The starting design is a 114-residue nanobody that lies against a mostly helical surface of its target, an HTH_XRE domain-containing protein from an uncultured Caudovirales phage.

Target sequence: METTTQAAIRVIREKAERSGFTLSDVAYAAGVDKAQVSRWSTGKVTPLYSAVIKLQEACDALVEVRLAQLQKEREQ

Starting design: QVQLQESGGGLVQAGGSLRLSCAASGSDFIPVAMGWYRQAPGKQREFVAISLGLLPIYAGSVKGRFTISRDNAKNTVYLQMNSLEPEDTAVYYCNVYRGSGKYWGQGTQVTVSA

Predicted starting complex, target first:
């Protein structure tokens, strides 16, 4: 019952959550309204591919920055 | 393909200022995230700052001294570096996130003398 778009957003949420971010954090960072992302997640609205890519880019950047900061702390 | 052109590095005395620029060219897709990392000799590359949509994020060691900004019309990100310290000496790399990939510039040397 989950669409390809819903699956992509779920994967983004799960990646963000593993690093301590919510999907709302990702949406804010991507410049995307969080209510709109909620509609995409439930399948009420199908986003453009470019909007999903913006979420992915924001998620990847947030996660990488968090990991780099944690790695630096461990090297102390 | 995305190409990154960094500029603005150089030699400066402690307490001085530099402004780094990084122009992105290539595809017409504007990245959400553009940022700066640095690498000093013998150390791992470390995060400096990122412009992430509407949100600037800084490493703790540079917060209050460095300011990231961007000009989307020119597809350019800037790093204003004030109150420079010798510990800021490094090669500074611009990066962008594009799709599922990351792209890096060639780096620009910043040297801060005591």
């Amino acid at each position: 019952m989950e669409t390809t778009t819903q699956a992509a957003i779920r994967v983004i949420r799960e990646k963000a959550e593993r690093s301590g971010f919510t999907l709302s954090d990702v949406a804010y960072a991507a410049g995307v309204d969080k209510a709109q992302v909620s509609r995409w997640s439930t399948g009420k609205v199908t986003p453009l591919y470019s909007a999903v890519i913006k979420l992915q880019e924001a998620c990847d950047a947030l996660v990488e920055v968090r990991l780099a900061q944690l790695q630096k702390e461990r090297e102390q | 393909q995305v190409q990154l052109q960094e500029s603005g590095g150089g030699l400066v005395q402690a307490g001085g200022s530099l402004r780094l620029s990084c122009a992105a060219s290539g595809s017409d897709f504007i990245p959400v995230a553009m940022g700066w990392y640095r690498q000093a000799p013998g150390k791992q590359r470390e995060f400096v700052a990122i412009s992430l949509g509407l949100l600037p994020i800084y490493a703790g060691s540079v917060k209050g001294r460095f300011t990231i900004s961007r000009d989307n019309a020119k597809n350019t990100v800037y790093l204003q570096m004030n109150s420079l310290e010798p510990e800021d000496t490094a090669v500074y790399y611009c990066n962008v996130y594009r799709g599922s990939g990351k792209y890096w510039g060639q780096g620009t040397q910043v040297t801060v003398s005591a």

All structures and binding outcomes here are computational estimates, and none has been measured. Residues are numbered sequentially along each chain, without an antibody numbering scheme.

All three binding loops take part. In CDR1, F29 rests on target S50 and I53, and V32 on target K54, E57 and A58. In CDR2, I50 meets target V65, L52 covers target A29, A58 and L62, and L55 touches target Y28. In CDR3, Y97 lies across target D60, A61 and E64, the G99 backbone hydrogen-bonds to target E57, and K102 forms a salt bridge with target E64. Framework residues Q44, E46 and F47 reach target Q71, K72 and V65, respectively. Each mutant is compared with the best design so far, called the parent sequence.

## Mutant 1: F29S, Y97H

Together, F29S and Y97H leave the modelled interaction about the same. Serine gives up the phenylalanine's contacts with target S50 and I53, while histidine preserves the tyrosine's packing and its hydrogen bond to target E64. Elsewhere, binder R98 gains a salt bridge to target E57, and binder Q44 loses its hydrogen bond to target Q71. Neither edit is kept.

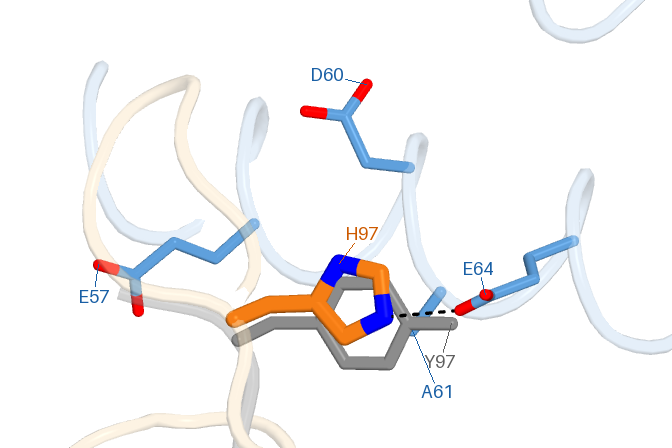
Y97H beside target E57, D60, A61 and E64, with the old side chain gray, the new one orange and the target residues blue. Each close-up shows one of several predicted models, with close polar atoms joined by dashes; the text goes by what most predictions agree on, which may be fewer bonds.

## Mutant 2: F29Y

F29Y makes no appreciable difference to the modelled interaction. The ring leaves target S50 and I53 to touch and hydrogen-bond with target E57, and the bond from binder Q44 again disappears. The original contacts at position 29 seem replaceable, and the parent sequence stands.

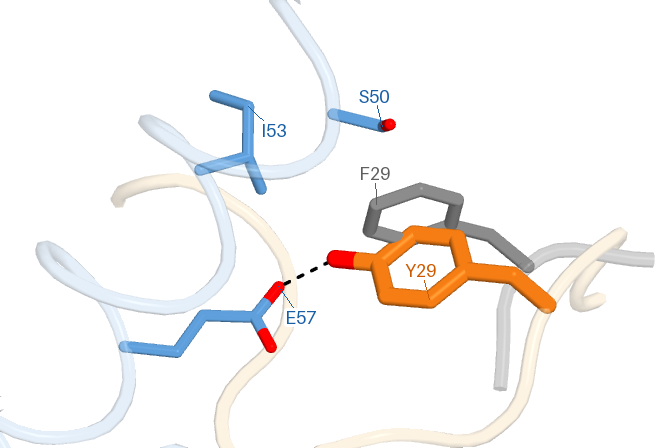
F29Y with target S50, I53 and E57.

## Mutant 3: G99H

With G99H, the modelled interaction is essentially unchanged. Histidine retains the backbone hydrogen bond to target E57 and adds contact with target I53, while binder R98 pairs with target E57. Extra contacts do not necessarily improve a design, and glycine stays.

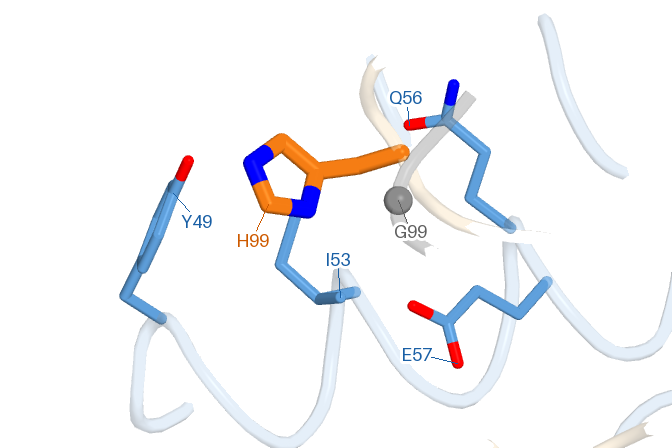
G99H near target Y49, I53, Q56 and E57.

## Mutant 4: G53I, Y97F, R98K

Combining G53I, Y97F and R98K makes the modelled interaction much stronger. Where glycine only grazed target A29, binder I53 forms a backbone-to-backbone hydrogen bond with it and lies against target A30 and G31. Binder V32 now reaches target A30, and binder L54 meets target Y28 and G31. F97 keeps the tyrosine's packing without its hydrogen bond, K98 remains as peripheral as the arginine, and binder Q44 loses its bond.

The closer fit of CDR2, where a target helix ends in a loop, is a plausible cause, although no edit is tested alone. All three enter the parent sequence.

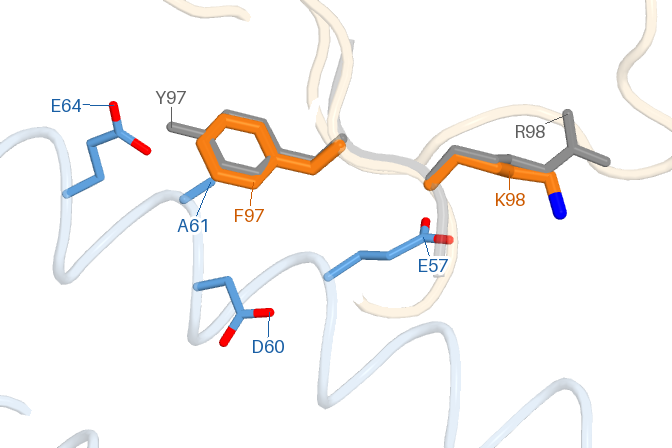
Y97F and R98K alongside target E57, D60, A61 and E64.

## Mutant 5: P31L

After P31L, the modelled interaction gets stronger, and the edit is carried forward. Proline and leucine both merely brush target E57, so the contacts do not explain the gain. Removing proline's backbone constraint may let CDR1 settle more favorably.

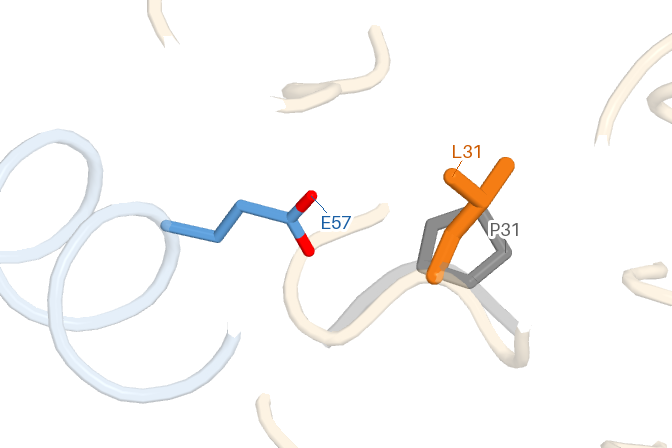
P31L next to target E57.

## Mutant 6: F29T, L54N

The pair F29T and L54N strengthens the modelled interaction. Binder position 29 by now has no lasting contact, with either side chain. At position 54, leucine's contacts with target Y28 and G31 give way to an asparagine that rests on Y28 and hydrogen-bonds to it, with backbone groups on both sides taking part. Binder V32 loses its backbone bond to target E57.

A polar amide may suit the exposed backbone at this helix end, though its effect cannot be separated from that of F29T. Both edits join the parent sequence.

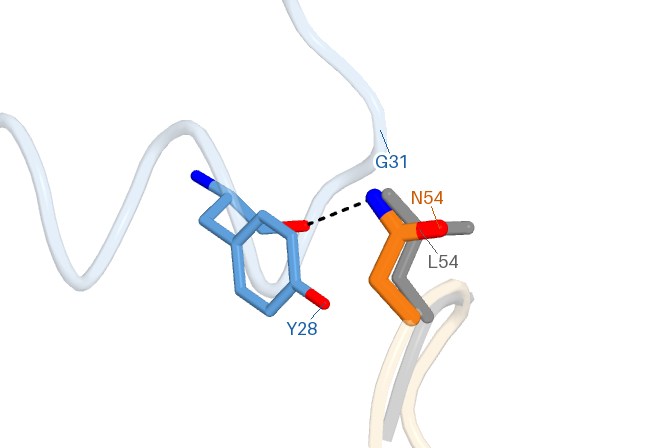
L54N with target Y28 and G31.

## Mutant 7: V32Q, L52Y, F97K

With V32Q, L52Y and F97K, the modelled interaction gets much weaker, and the edits are discarded. The mutant cannot be placed reliably on the target, so its contacts are unknown. In the parent sequence, these three positions cover target A29, A30, A58 and A61. Larger or more polar groups probably fit this alanine-rich surface poorly.

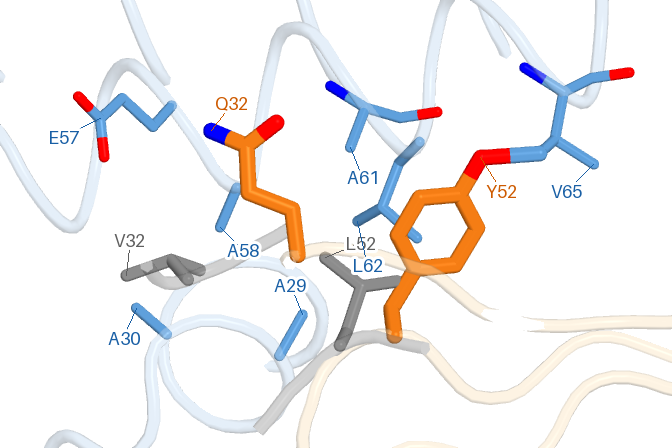
L52Y and V32Q among target residues including A29, A30, A58 and L62.

## Mutant 8: I53G, N54L, F97Y

Restoring three starting residues through I53G, N54L and F97Y greatly weakens the modelled interaction. Glycine loses the backbone bond to target A29 and the contacts with target A30 and G31, leucine fails to hold target Y28, and binder L52 slips off target A58. Tyrosine regains its hydrogen bond to target E64, which apparently cannot offset the loosening of CDR2. The parent sequence is retained.

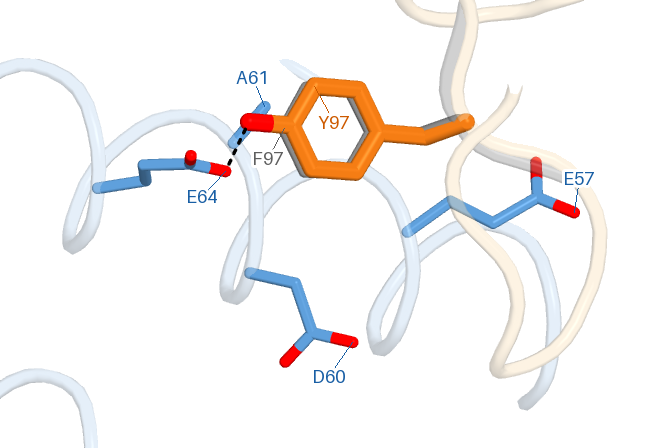
F97Y against target E57, D60, A61 and E64.

## Mutant 9: P56K, F97H, S100T

Under P56K, F97H and S100T, the modelled interaction holds roughly level. Binder position 56 stays out of contact, H97 lies on target E57, D60 and A61 and hydrogen-bonds to target E64, and T100 newly touches target Q56. Backbone bonds shift at binder V32 and N54, and binder K102 loses its packing against target E64. Histidine again appears tolerable at position 97, but no edit is adopted.

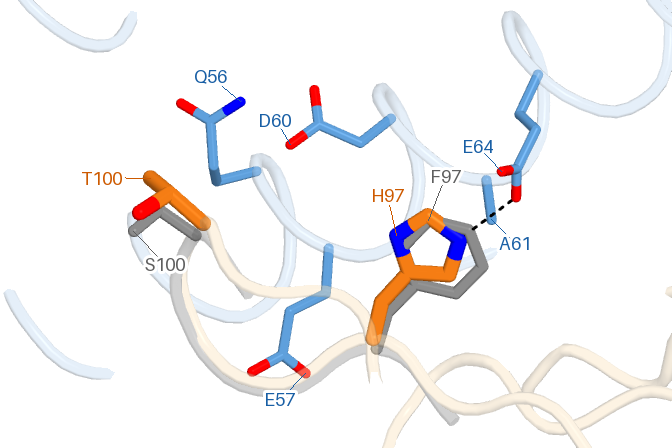
F97H and S100T with target Q56, E57, D60, A61 and E64.

## Mutant 10: A59V

A59V has little effect on the modelled interaction and is not kept. Alanine only skims target Q69, and valine makes no persistent contact. Binder F47 also loses touch with Q69, suggesting that this edge of the interface contributes little.

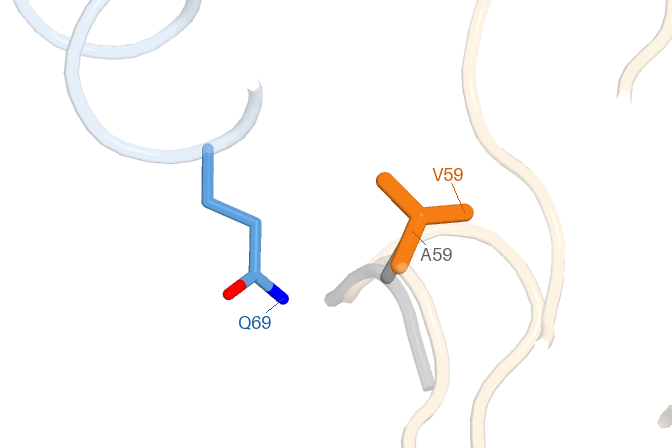
A59V near target Q69.

## Mutant 11: L52W, I53F, N54V

When L52W, I53F and N54V are combined, the modelled interaction becomes much weaker. No dependable bound arrangement emerges to replace the parent sequence's close fit around target Y28 to G31. The larger rings may crowd that site, and valine lacks asparagine's hydrogen-bonding side chain. All three edits are dropped.

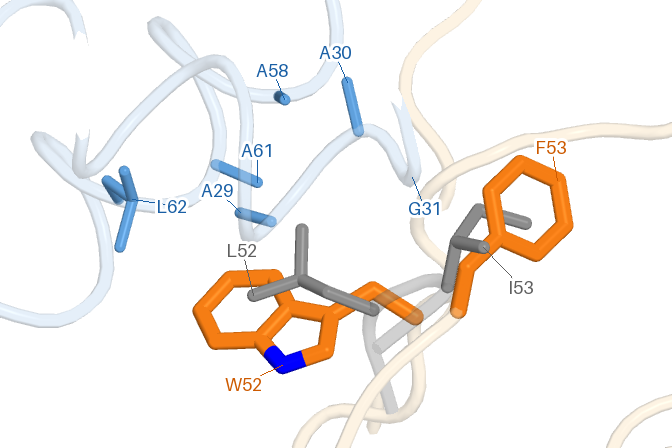
I53F and L52W beside target A29, A30, G31, A58, A61 and L62.

## Mutant 12: L55T, K102H

L55T with K102H yields a weaker modelled interaction. The shorter threonine still touches target A29 but no longer target Y28, and binder N54 loses its backbone bond to Y28. Histidine, mostly uncharged at neutral pH, offers target E64 a hydrogen bond in place of lysine's salt bridge and packing. Either loss could matter, and neither edit is kept.

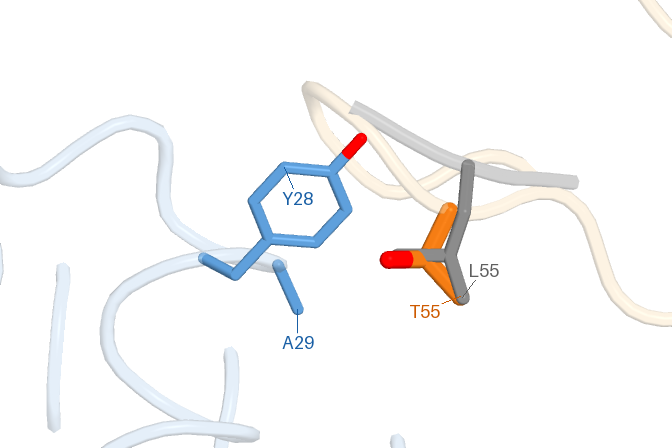
L55T with target Y28 and A29.

## Mutant 13: I57T, F97K, S100M

The edits I57T, F97K and S100M weaken the modelled interaction. Binder position 57 remains marginal, and M100 gains contact with target Q56. K97 still lies on target D60 and A61 and forms a salt bridge with target E64, but both it and binder K102 lose packing there. Binder F47 also leaves target Q69. A new charge pair may be a poor exchange for a flat ring, and the parent sequence stands.

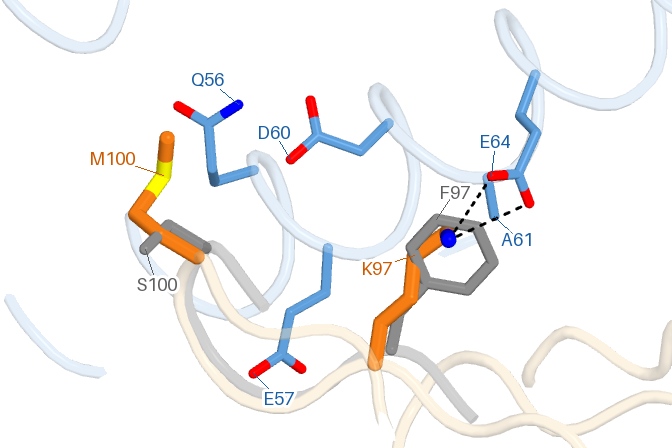
F97K and S100M near target Q56, E57, D60, A61 and E64.

## Mutant 14: L55I, I57L, F97D

With L55I, I57L and F97D, the modelled interaction is far weaker, so none is carried forward. The binder's placement is too uncertain to assign contacts. Aspartate would put a negative charge where phenylalanine meets target D60 and E64, making repulsion a likely factor. Reshaping binder L55, which contacts target Y28 and A29, may also contribute.

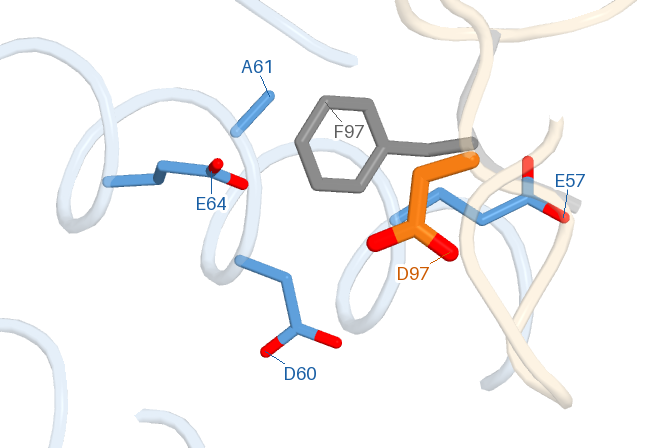
F97D, laid onto the parent sequence's pose, with target E57, D60, A61 and E64.

## Mutant 15: I53F, F97K

Pairing I53F with F97K makes the modelled interaction weaker. F53 preserves isoleucine's contacts with target A29, A30 and G31, while K97 again trades packing on target E64 for a salt bridge. Binder F47, L52 and K102 lose packing against target Q69, A58 and E64, respectively. The resemblance to mutant 13 casts suspicion on lysine without clearing F53, and both edits are set aside.

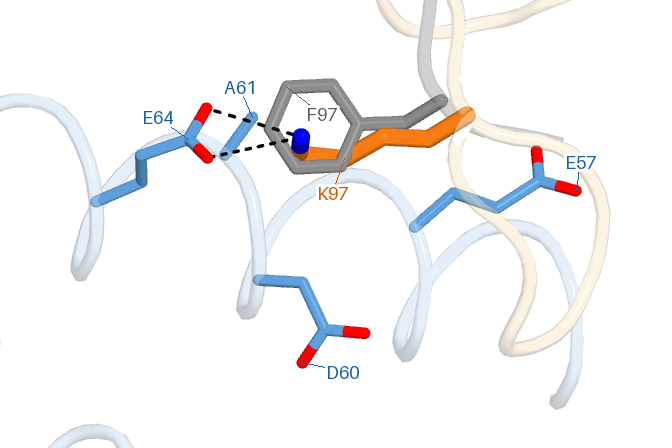
F97K beside target E57, D60, A61 and E64.

## Mutant 16: L52D

L52D alone leaves the modelled interaction much weaker. Leucine covers target A29 and A58, whereas the aspartate mutant has no trustworthy bound structure. Burying a carboxylate against alanine methyl groups would strip away its water without supplying a partner, which probably explains the loss. Leucine stays.

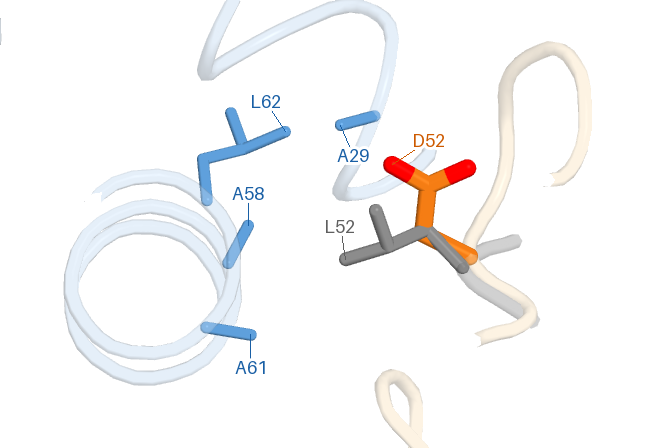
L52D, superimposed on the parent sequence's pose, with target A29, A58, A61 and L62.

## Mutant 17: V32Y, I50V

After V32Y and I50V, the modelled interaction gets much weaker. Tyrosine keeps valine's contact with target K54 but loses target A30 and A58, while binder L52 and F47 part from target A58 and Q69, respectively. V50 still meets target V65, as isoleucine did. Excess bulk at position 32 is therefore the likelier cause, though it is not isolated. Neither edit is kept.

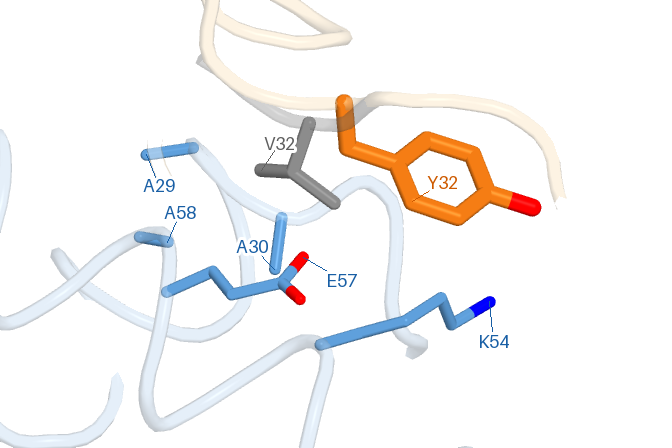
V32Y among target A29, A30, K54, E57 and A58.

## The resulting design

The best design overall is mutant 6, which carries F29T, P31L, G53I, L54N, Y97F and R98K. Its modelled interaction is much stronger than that of the starting design, and its interface is predicted with confidence.

Final sequence: QVQLQESGGGLVQAGGSLRLSCAASGSDTILVAMGWYRQAPGKQREFVAISLINLPIYAGSVKGRFTISRDNAKNTVYLQMNSLEPEDTAVYYCNVFKGSGKYWGQGTQVTVSA

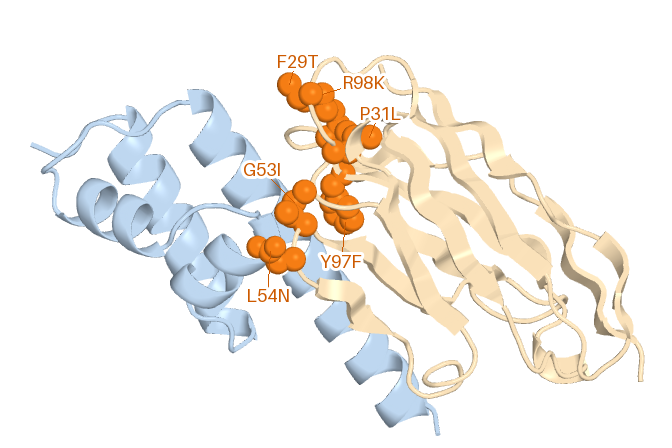
The whole final complex, with the target pale blue, the binder pale orange and the side chains that differ from the start as orange spheres.

## What the target wants

The predictions favor compact hydrophobic side chains, binder V32 and L52, over target A29, A30 and A58. Beside them, binder I53, N54 and L55 fit the helix end at target Y28 to G31, combining aliphatic packing with hydrogen bonds to the backbone. Leucine is preferred to proline at binder position 31, despite making little contact.

On the other helix, the predictions favor a ring at binder position 97 over target D60, A61 and E64: phenylalanine, with histidine apparently tolerated. Binder K102 and E46 supply charge partners for target E64 and K72, while binder F47 and I50 cover target V65. Binder positions 29, 56, 59 and 99 appear permissive.

The clearest thing to avoid is a negative charge at binder position 52. Larger side chains at 32 or 52, either charge at 97, glycine at 53, and replacing L55 and K102 also accompany weaker predicted binding, although that evidence comes from combined edits.